# Covering a helical patch on the protease Prp

How does a small protein cover a greasy patch that has charges along its rim? That was the problem posed by this site on Prp, a ribosomal processing cysteine protease from Vagococcus, where mostly nonpolar helical surfaces lay beside acidic side chains and a short loop. Nothing here was measured: every structure and every effect on binding was predicted.

The target sequence: MIDVAFTHNKQHQIVAFEMSGHAGSGPCGYDIVCAACSALSINTVNSISQLANFDLIVEVDDGYLFATLPEDITKEQLKISQILLSSLLIGLDEIEKEYSQFIQVTKN

The starting minibinder, 83 residues long: SNGSSEMLELDVEDEDGNSLMVFVQREENGEIWVAVIDSNGKLLLLEEVEDEELKERLDELFDMSEEEAEEAMEELLPEVMAQ

Predicted structure:
């Protein structure tokens, strides 16, 4: 199971996401779903760096990714990050709708 | 079914020159799966390939060099996207 969790603040803004799941041991189709989810997540991290001009605080391990907003971002940087993080959430929700046996998205 | 599988990660361009990332996975049971992601991180396709002729052509990519497989995928891309 690929587990994805988005963390929101009291203003309903996305402040972090966490993704976990090991490729290589799932049923047919699991590994390519893992690859797609990883690619979308990494693209979002990179796009925030390039388009919002700040880096998420990222922790990576085998089968694990965690990313969170740093404290010192401007209102404009926050706005751009919310668009890109929301785009990620939309993409992962669409994968979950079709492949709910492989992925679960939780919104906290 | 389960088991080991092979995955290709290919960087290609569509007819309009847009960069795409294409994953092709070959499962031990003979299933072939495709994912296509655009340069904006949008998932354009994620499904099993059902057409047997297309499956055979995609299977051939695993016997190519990465550069050869990318060129071949660029030619296959319209059929992949049309399924």
């Amino acid at each position: 199971m690929i587990d994805v969790a988005f963390t929101h603040n009291k203003q309903h803004q996305i402040v972090a996401f966490e993704m976990s799941g090991h490729a290589g041991s799932g049923p047919c189709g699991y590994d390519i779903v893992c690859a797609a989810c990883s690619a979308l997540s990494i693209n979002t991290v990179n796009s925030i760096s390039q388009l919002a001009n700040f880096d998420l605080i990222v922790e990576v391990d085998d089968g694990y990714l965690f990313a969170t907003l740093p404290e010192d971002i401007t209102k404009e940087q926050l706005k751009i990050s919310q668009i890109l993080l929301s785009s990620l959430l939309i993409g992962l929700d669409e994968i979950e709708k079709e492949y709910s046996q492989f992925i679960q998205v939780t919104k906290n | 079914s389960n088991g080991s599988s092979e995955m290709l990660e290919l960087d290609v361009e569509d007819e309009d020159g847009n960069s795409l990332m294409v994953f092709v996975q070959r499962e031990e049971n003979g299933e072939i799966w495709v994912a296509v992601i655009d340069s904006n991180g949008k998932l354009l396709l994620l499904e099993e390939v059902e057409d047997e002729e297309l499956k055979e052509r995609l299977d051939e990519l695993f016997d190519m060099s990465e550069e050869e497989a990318e060129e071949a995928m660029e030619e296959l891309l319209p059929e992949v996207m049309a399924q």

The binder faced the site with a four-stranded sheet. Each round made several substitutions, always in the binder, and compared the result with the incumbent, the best design so far.

## 1. M21L, F23L, G41I and L46V

Binder F23 lay against target I32, A35 and A39, and binder L46 against target I32, V33 and Y99. M21 and G41 only grazed the target. Relative to the starting design, predicted binding deteriorated sharply. No reliable pose emerged, perhaps because two central nonpolar side chains had shrunk together.

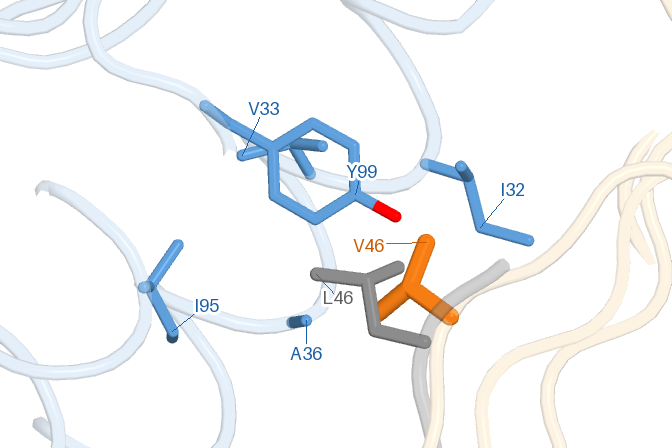
L46V near target I32, V33 and Y99, with the old side chain gray, the new one orange and target residues blue. The close-ups each come from a single predicted structure, whose polar contacts are dashed; the text goes by what most predictions agree on, which may be fewer bonds.

## 2. M7L, F23L and E47V

M7, on the first strand, covered target D31, I32 and A35, alongside F23; E47 brushed target Y99. With these substitutions, modelled binding came out far weaker than the incumbent's. The complex was again uncertain. F23L, common to both rounds, was a suspect, though never tested alone.

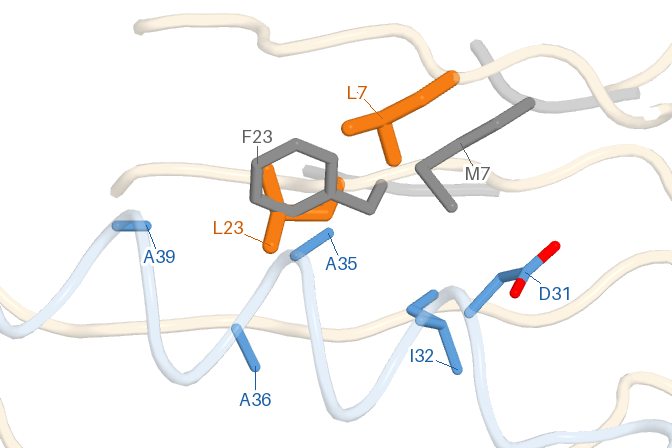
F23L and M7L near target D31, I32, A35 and A39.

## 3. S19P and N40D

S19, on the second strand, had no lasting contact, and loop residue N40 skimmed target N43. Next to the incumbent, this variant was predicted to bind better, and both substitutions were kept. The contacts stayed the same, leaving the gain unexplained.

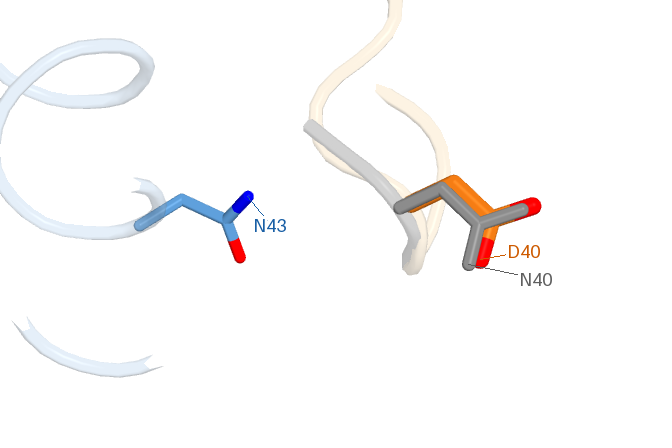
N40D beside target N43.

## 4. G3W, D40E, L46M and E47I

L46, on the fourth strand, now also reached target I95 and made a backbone hydrogen bond to target Y99. G3 made no steady contact; D40 and E47 were peripheral. Computed binding deteriorated greatly. Yet M46 kept leucine's contacts, binder E40 gained a backbone hydrogen bond to target N43, and binder S5 bonded to target D31. The contacts did not account for the loss.

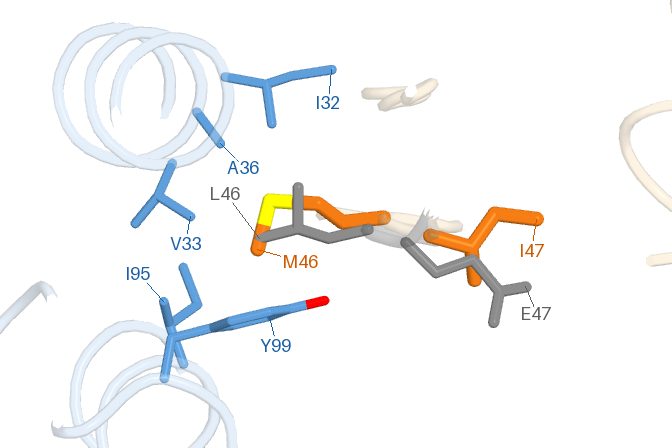
L46M and E47I near target I32, V33, I95 and Y99.

## 5. E31D, G41Y and L46F

Binder E31 rested on target C28, G41 grazed target L40 and N43, and L46 occupied its nonpolar patch. With this trio, predicted binding came out much weaker, and no dependable pose remained. Rings may have been too bulky at binder position 41 or 46.

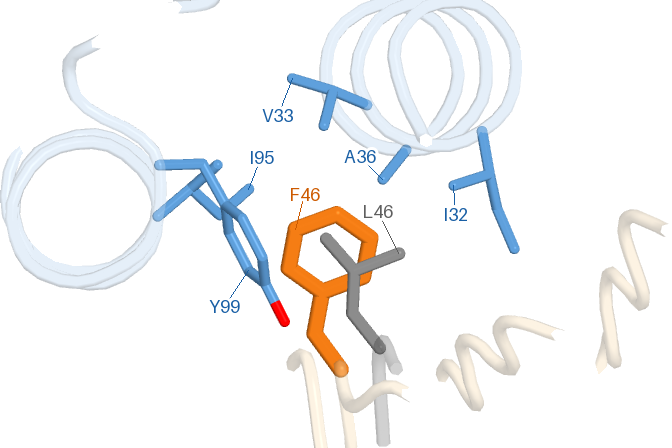
L46F near target I32, V33, I95 and Y99.

## 6. E27D, N29G and D40Q

Binder E27 leaned on target C28 and hydrogen-bonded to the backbone of target G29; N29 and D40 made glancing contacts. This variant was predicted to bind far worse than the incumbent. Its placement was unresolved, but the shorter aspartate may have fallen short of the target loop.

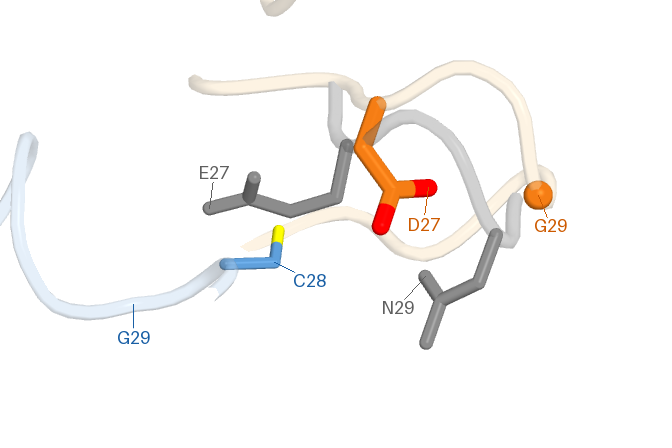
E27D and N29G near target C28 and G29.

## 7. F23E, W33R and E47A

W33, on the third strand, spanned target G29, I32 and Y99, while F23 covered the target helix and E47 sat at the edge. Modelled binding fell steeply, with no trustworthy complex. Two aromatic rings had become charges, which are costly to bury against a nonpolar surface.

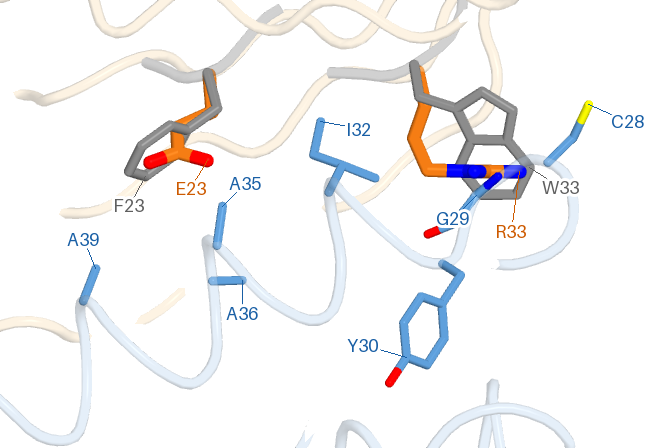
W33R and F23E near target G29, I32, A35 and A39, overlaid on the incumbent's pose.

## 8. E27Y and E47D

E27 held the target loop at C28 and G29, and E47 lightly touched target Y99. With this pair, predicted binding came out weaker. Binder Y27 preserved the loop contacts and binder Q25 gained hydrogen bonds to target D31 and I32, but binder D47 sat near the like-charged target E98. Repulsion was possible, though neither substitution was isolated.

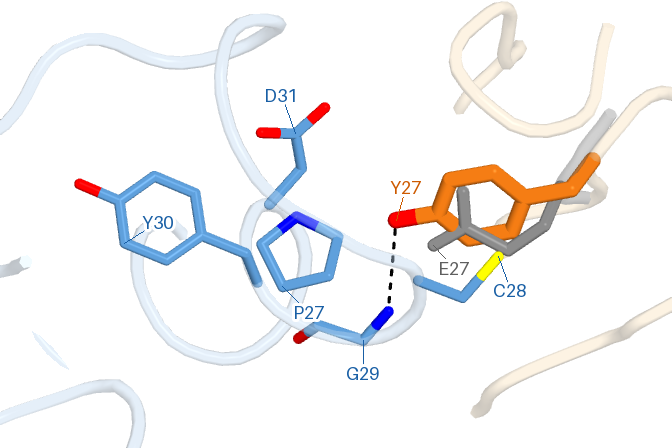
E27Y near target C28, G29 and D31.

## 9. E27W and S39L

E27 still held the target loop, and loop residue S39 skimmed target N43. Next to the incumbent, the variant was expected to bind much worse, and no convincing pose appeared. Tryptophan may have been too large for the loop, or leucine unsuited to a polar neighbour.

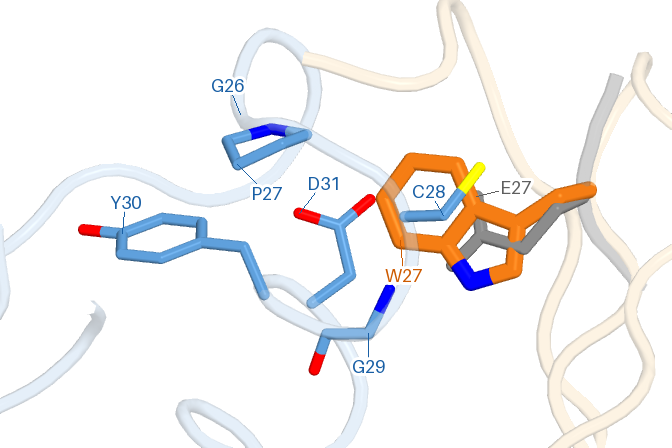
E27W near target C28, G29 and D31, overlaid on the incumbent's pose.

## 10. M7Q, N29W and I37T

M7 lay over target D31, I32 and A35, I37 touched target L40, and N29 grazed target C28. Predicted binding deteriorated severely, leaving the pose in doubt. Making two nonpolar contacts more polar plausibly weakened the cover over the helix.

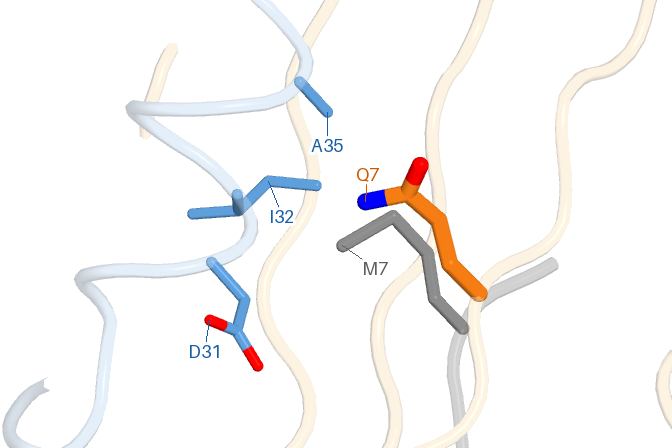
M7Q near target D31, I32 and A35.

## 11. N2T, E31Y, D40Y and G41W

Binder E31 rested on target C28; N2, D40 and G41 only skirted the target. With these four, computed binding came out far weaker, without a credible pose. Glycine permits backbone angles that other residues resist, so replacing G41 may have strained its loop.

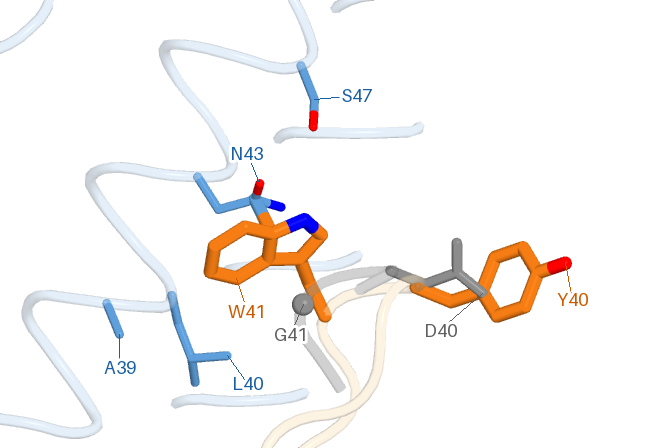
G41W and D40Y near target L40 and N43.

## 12. Q25R, E27Y and K42T

On the second strand, Q25 touched target I32 and E27 held the target loop; K42 had no steady partner. This variant was predicted to bind better and became the incumbent. Binder R25 formed a salt bridge with target D31, while binder Y27 kept the loop contacts and added a hydrogen bond to that same aspartate. Since E27Y had also appeared in a weaker design, the gain probably depended on its company, plausibly the arginine.

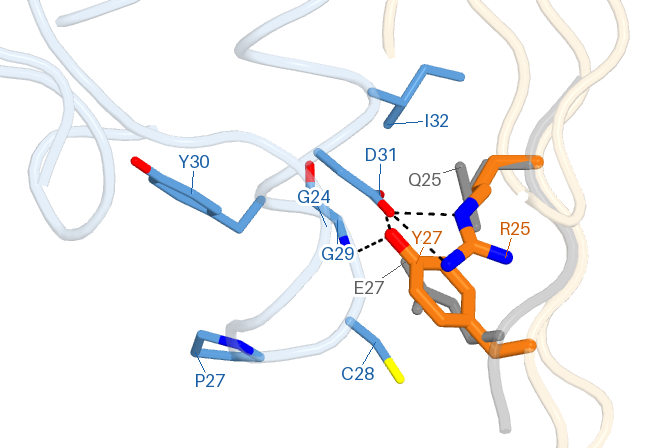
E27Y and Q25R near target C28, G29, D31 and I32.

## 13. F23M, R25A and V34K

F23 covered the helix, R25 paired with target D31, and V34 grazed target I32. Relative to the new incumbent, modelled binding dropped drastically, and the pose became unreliable. Losing both the ring and the salt-bridging arginine was a likely cause.

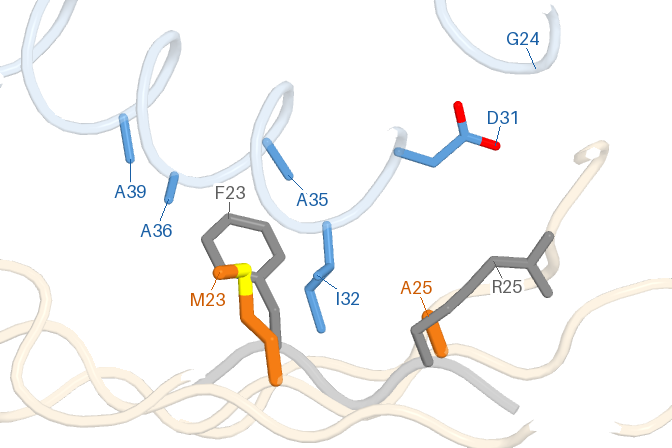
F23M and R25A near target D31, I32, A35 and A39.

## 14. M21L, D38S, E47D and E66K

M21 brushed target A39 and E47 brushed target Y99; D38 and helical E66 had no lasting contacts. With these substitutions, predicted binding came out stronger, and all four were retained. The contacts offered no explanation: binder I37 lost target L40, and binder D47 again approached target E98. Those like charges were evidently tolerable, so they were a doubtful culprit in round 8.

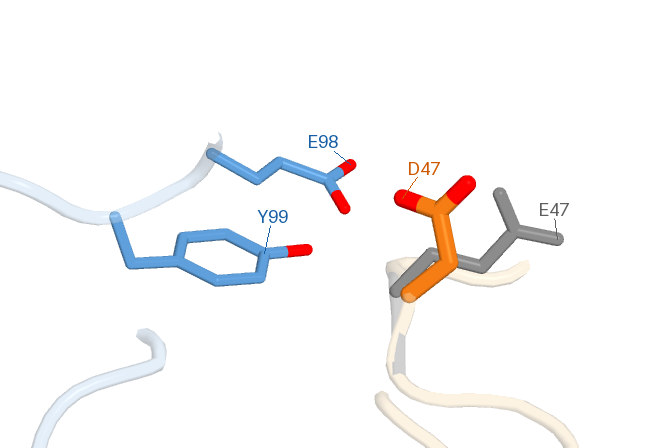
E47D near target E98 and Y99.

## 15. E15K and E50K

Neither loop glutamate touched the target steadily. The variant was predicted to bind about as well as the incumbent, which stayed in place. The lysines found no partners either, consistent with charge mattering little at these positions.

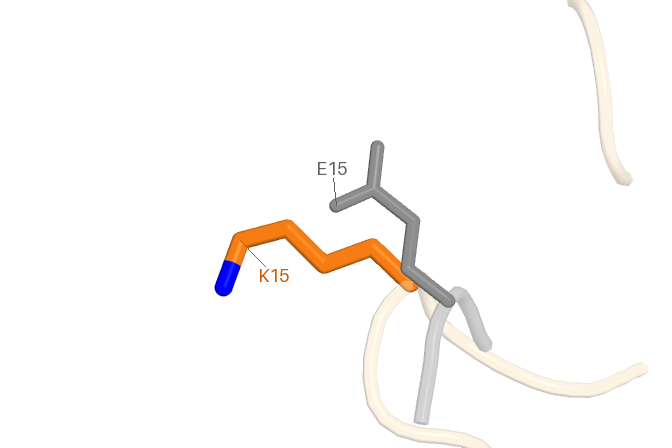
E15K, with no target residue close enough to draw.

## 16. E31P, A35E and D47F

On the third strand, binder E31 touched target C28 and binder A35 touched target I32; D47 lay near target E98. Computed binding deteriorated heavily, with no settled pose. Proline could have disrupted the strand, and glutamate would have pressed a charge against isoleucine.

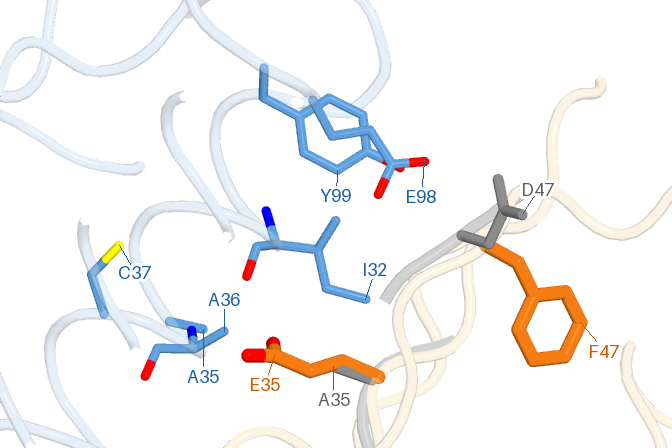
A35E and D47F near target I32, E98 and Y99, overlaid on the incumbent's pose.

## 17. F23V and Y27Q

F23 covered target I32, A35 and A39, while Y27 hydrogen-bonded to target G29 and D31. With this pair, predicted binding came out much weaker, and the complex was uncertain. Every replacement of F23 had accompanied a large loss, suggesting that its broad ring mattered.

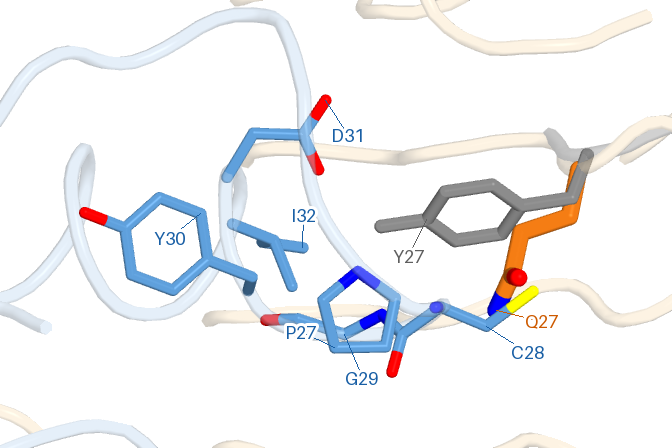
Y27Q near target C28, G29 and D31, overlaid on the incumbent's pose.

## 18. Y27H, N29F, E31W and W33S

All four old residues met target C28, N29 only faintly, and W33 also reached target G29, I32 and Y99. The variant was predicted to bind far worse and could not be placed reliably. Serine probably left much of tryptophan's footprint uncovered.

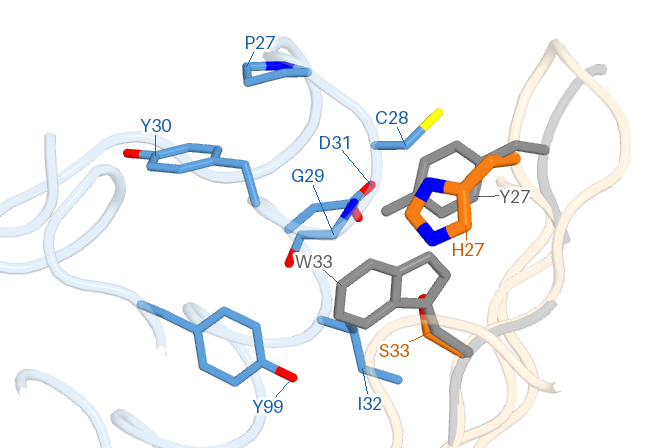
Y27H and W33S near target C28, G29, I32 and Y99, overlaid on the incumbent's pose.

## 19. D11N, V12I, L45V and E50K

None of these positions, on the first and fourth strands and a loop, made steady contact. Relative to the incumbent, predicted binding improved, and all four substitutions were kept. The new residues made no steady contact either, so any benefit was presumably indirect.

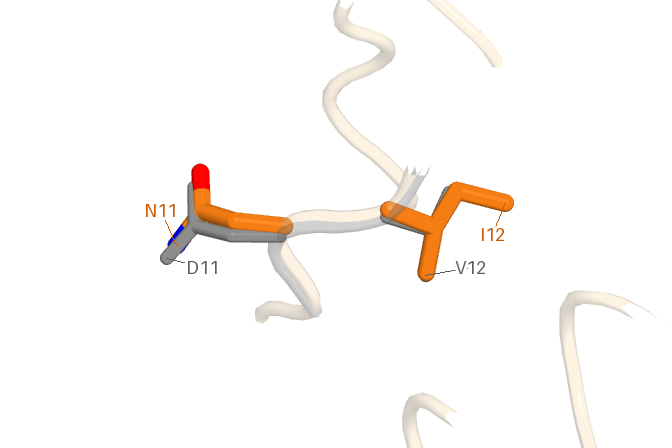
D11N and V12I, with no target residue close enough to draw.

## What the target asked of a binder

The best design combined the substitutions of rounds 3, 12, 14 and 19. Its modelled interface was confident, and its predicted binding far exceeded the starting design's.

The final sequence: SNGSSEMLELNIEDEDGNPLLVFVRRYENGEIWVAVISSDGTLLVLDEVKDEELKERLDELFDMSKEEAEEAMEELLPEVMAQ

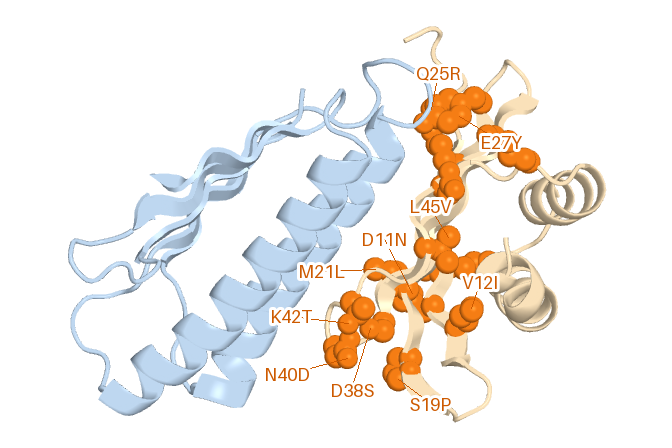
The final complex, with the target pale blue, the binder pale orange and side chains differing from the start as orange spheres.

The predictions favored a nonpolar cover centred on target I32: binder M7, aromatic F23 and W33, small A35, and L46, which also hydrogen-bonded through its backbone to target Y99. Binder I37 and L43 extended that cover to target A36 and I95. At the rim, they favored a positive R25 and a hydrogen-bonding Y27 around target D31, with binder E31 resting on target C28.

They disfavored designs that shrank the central side chains, made them polar or charged, or put bulk in place of binder G41. Because substitutions always came in groups, these were patterns across designs, and no single residue's contribution was established.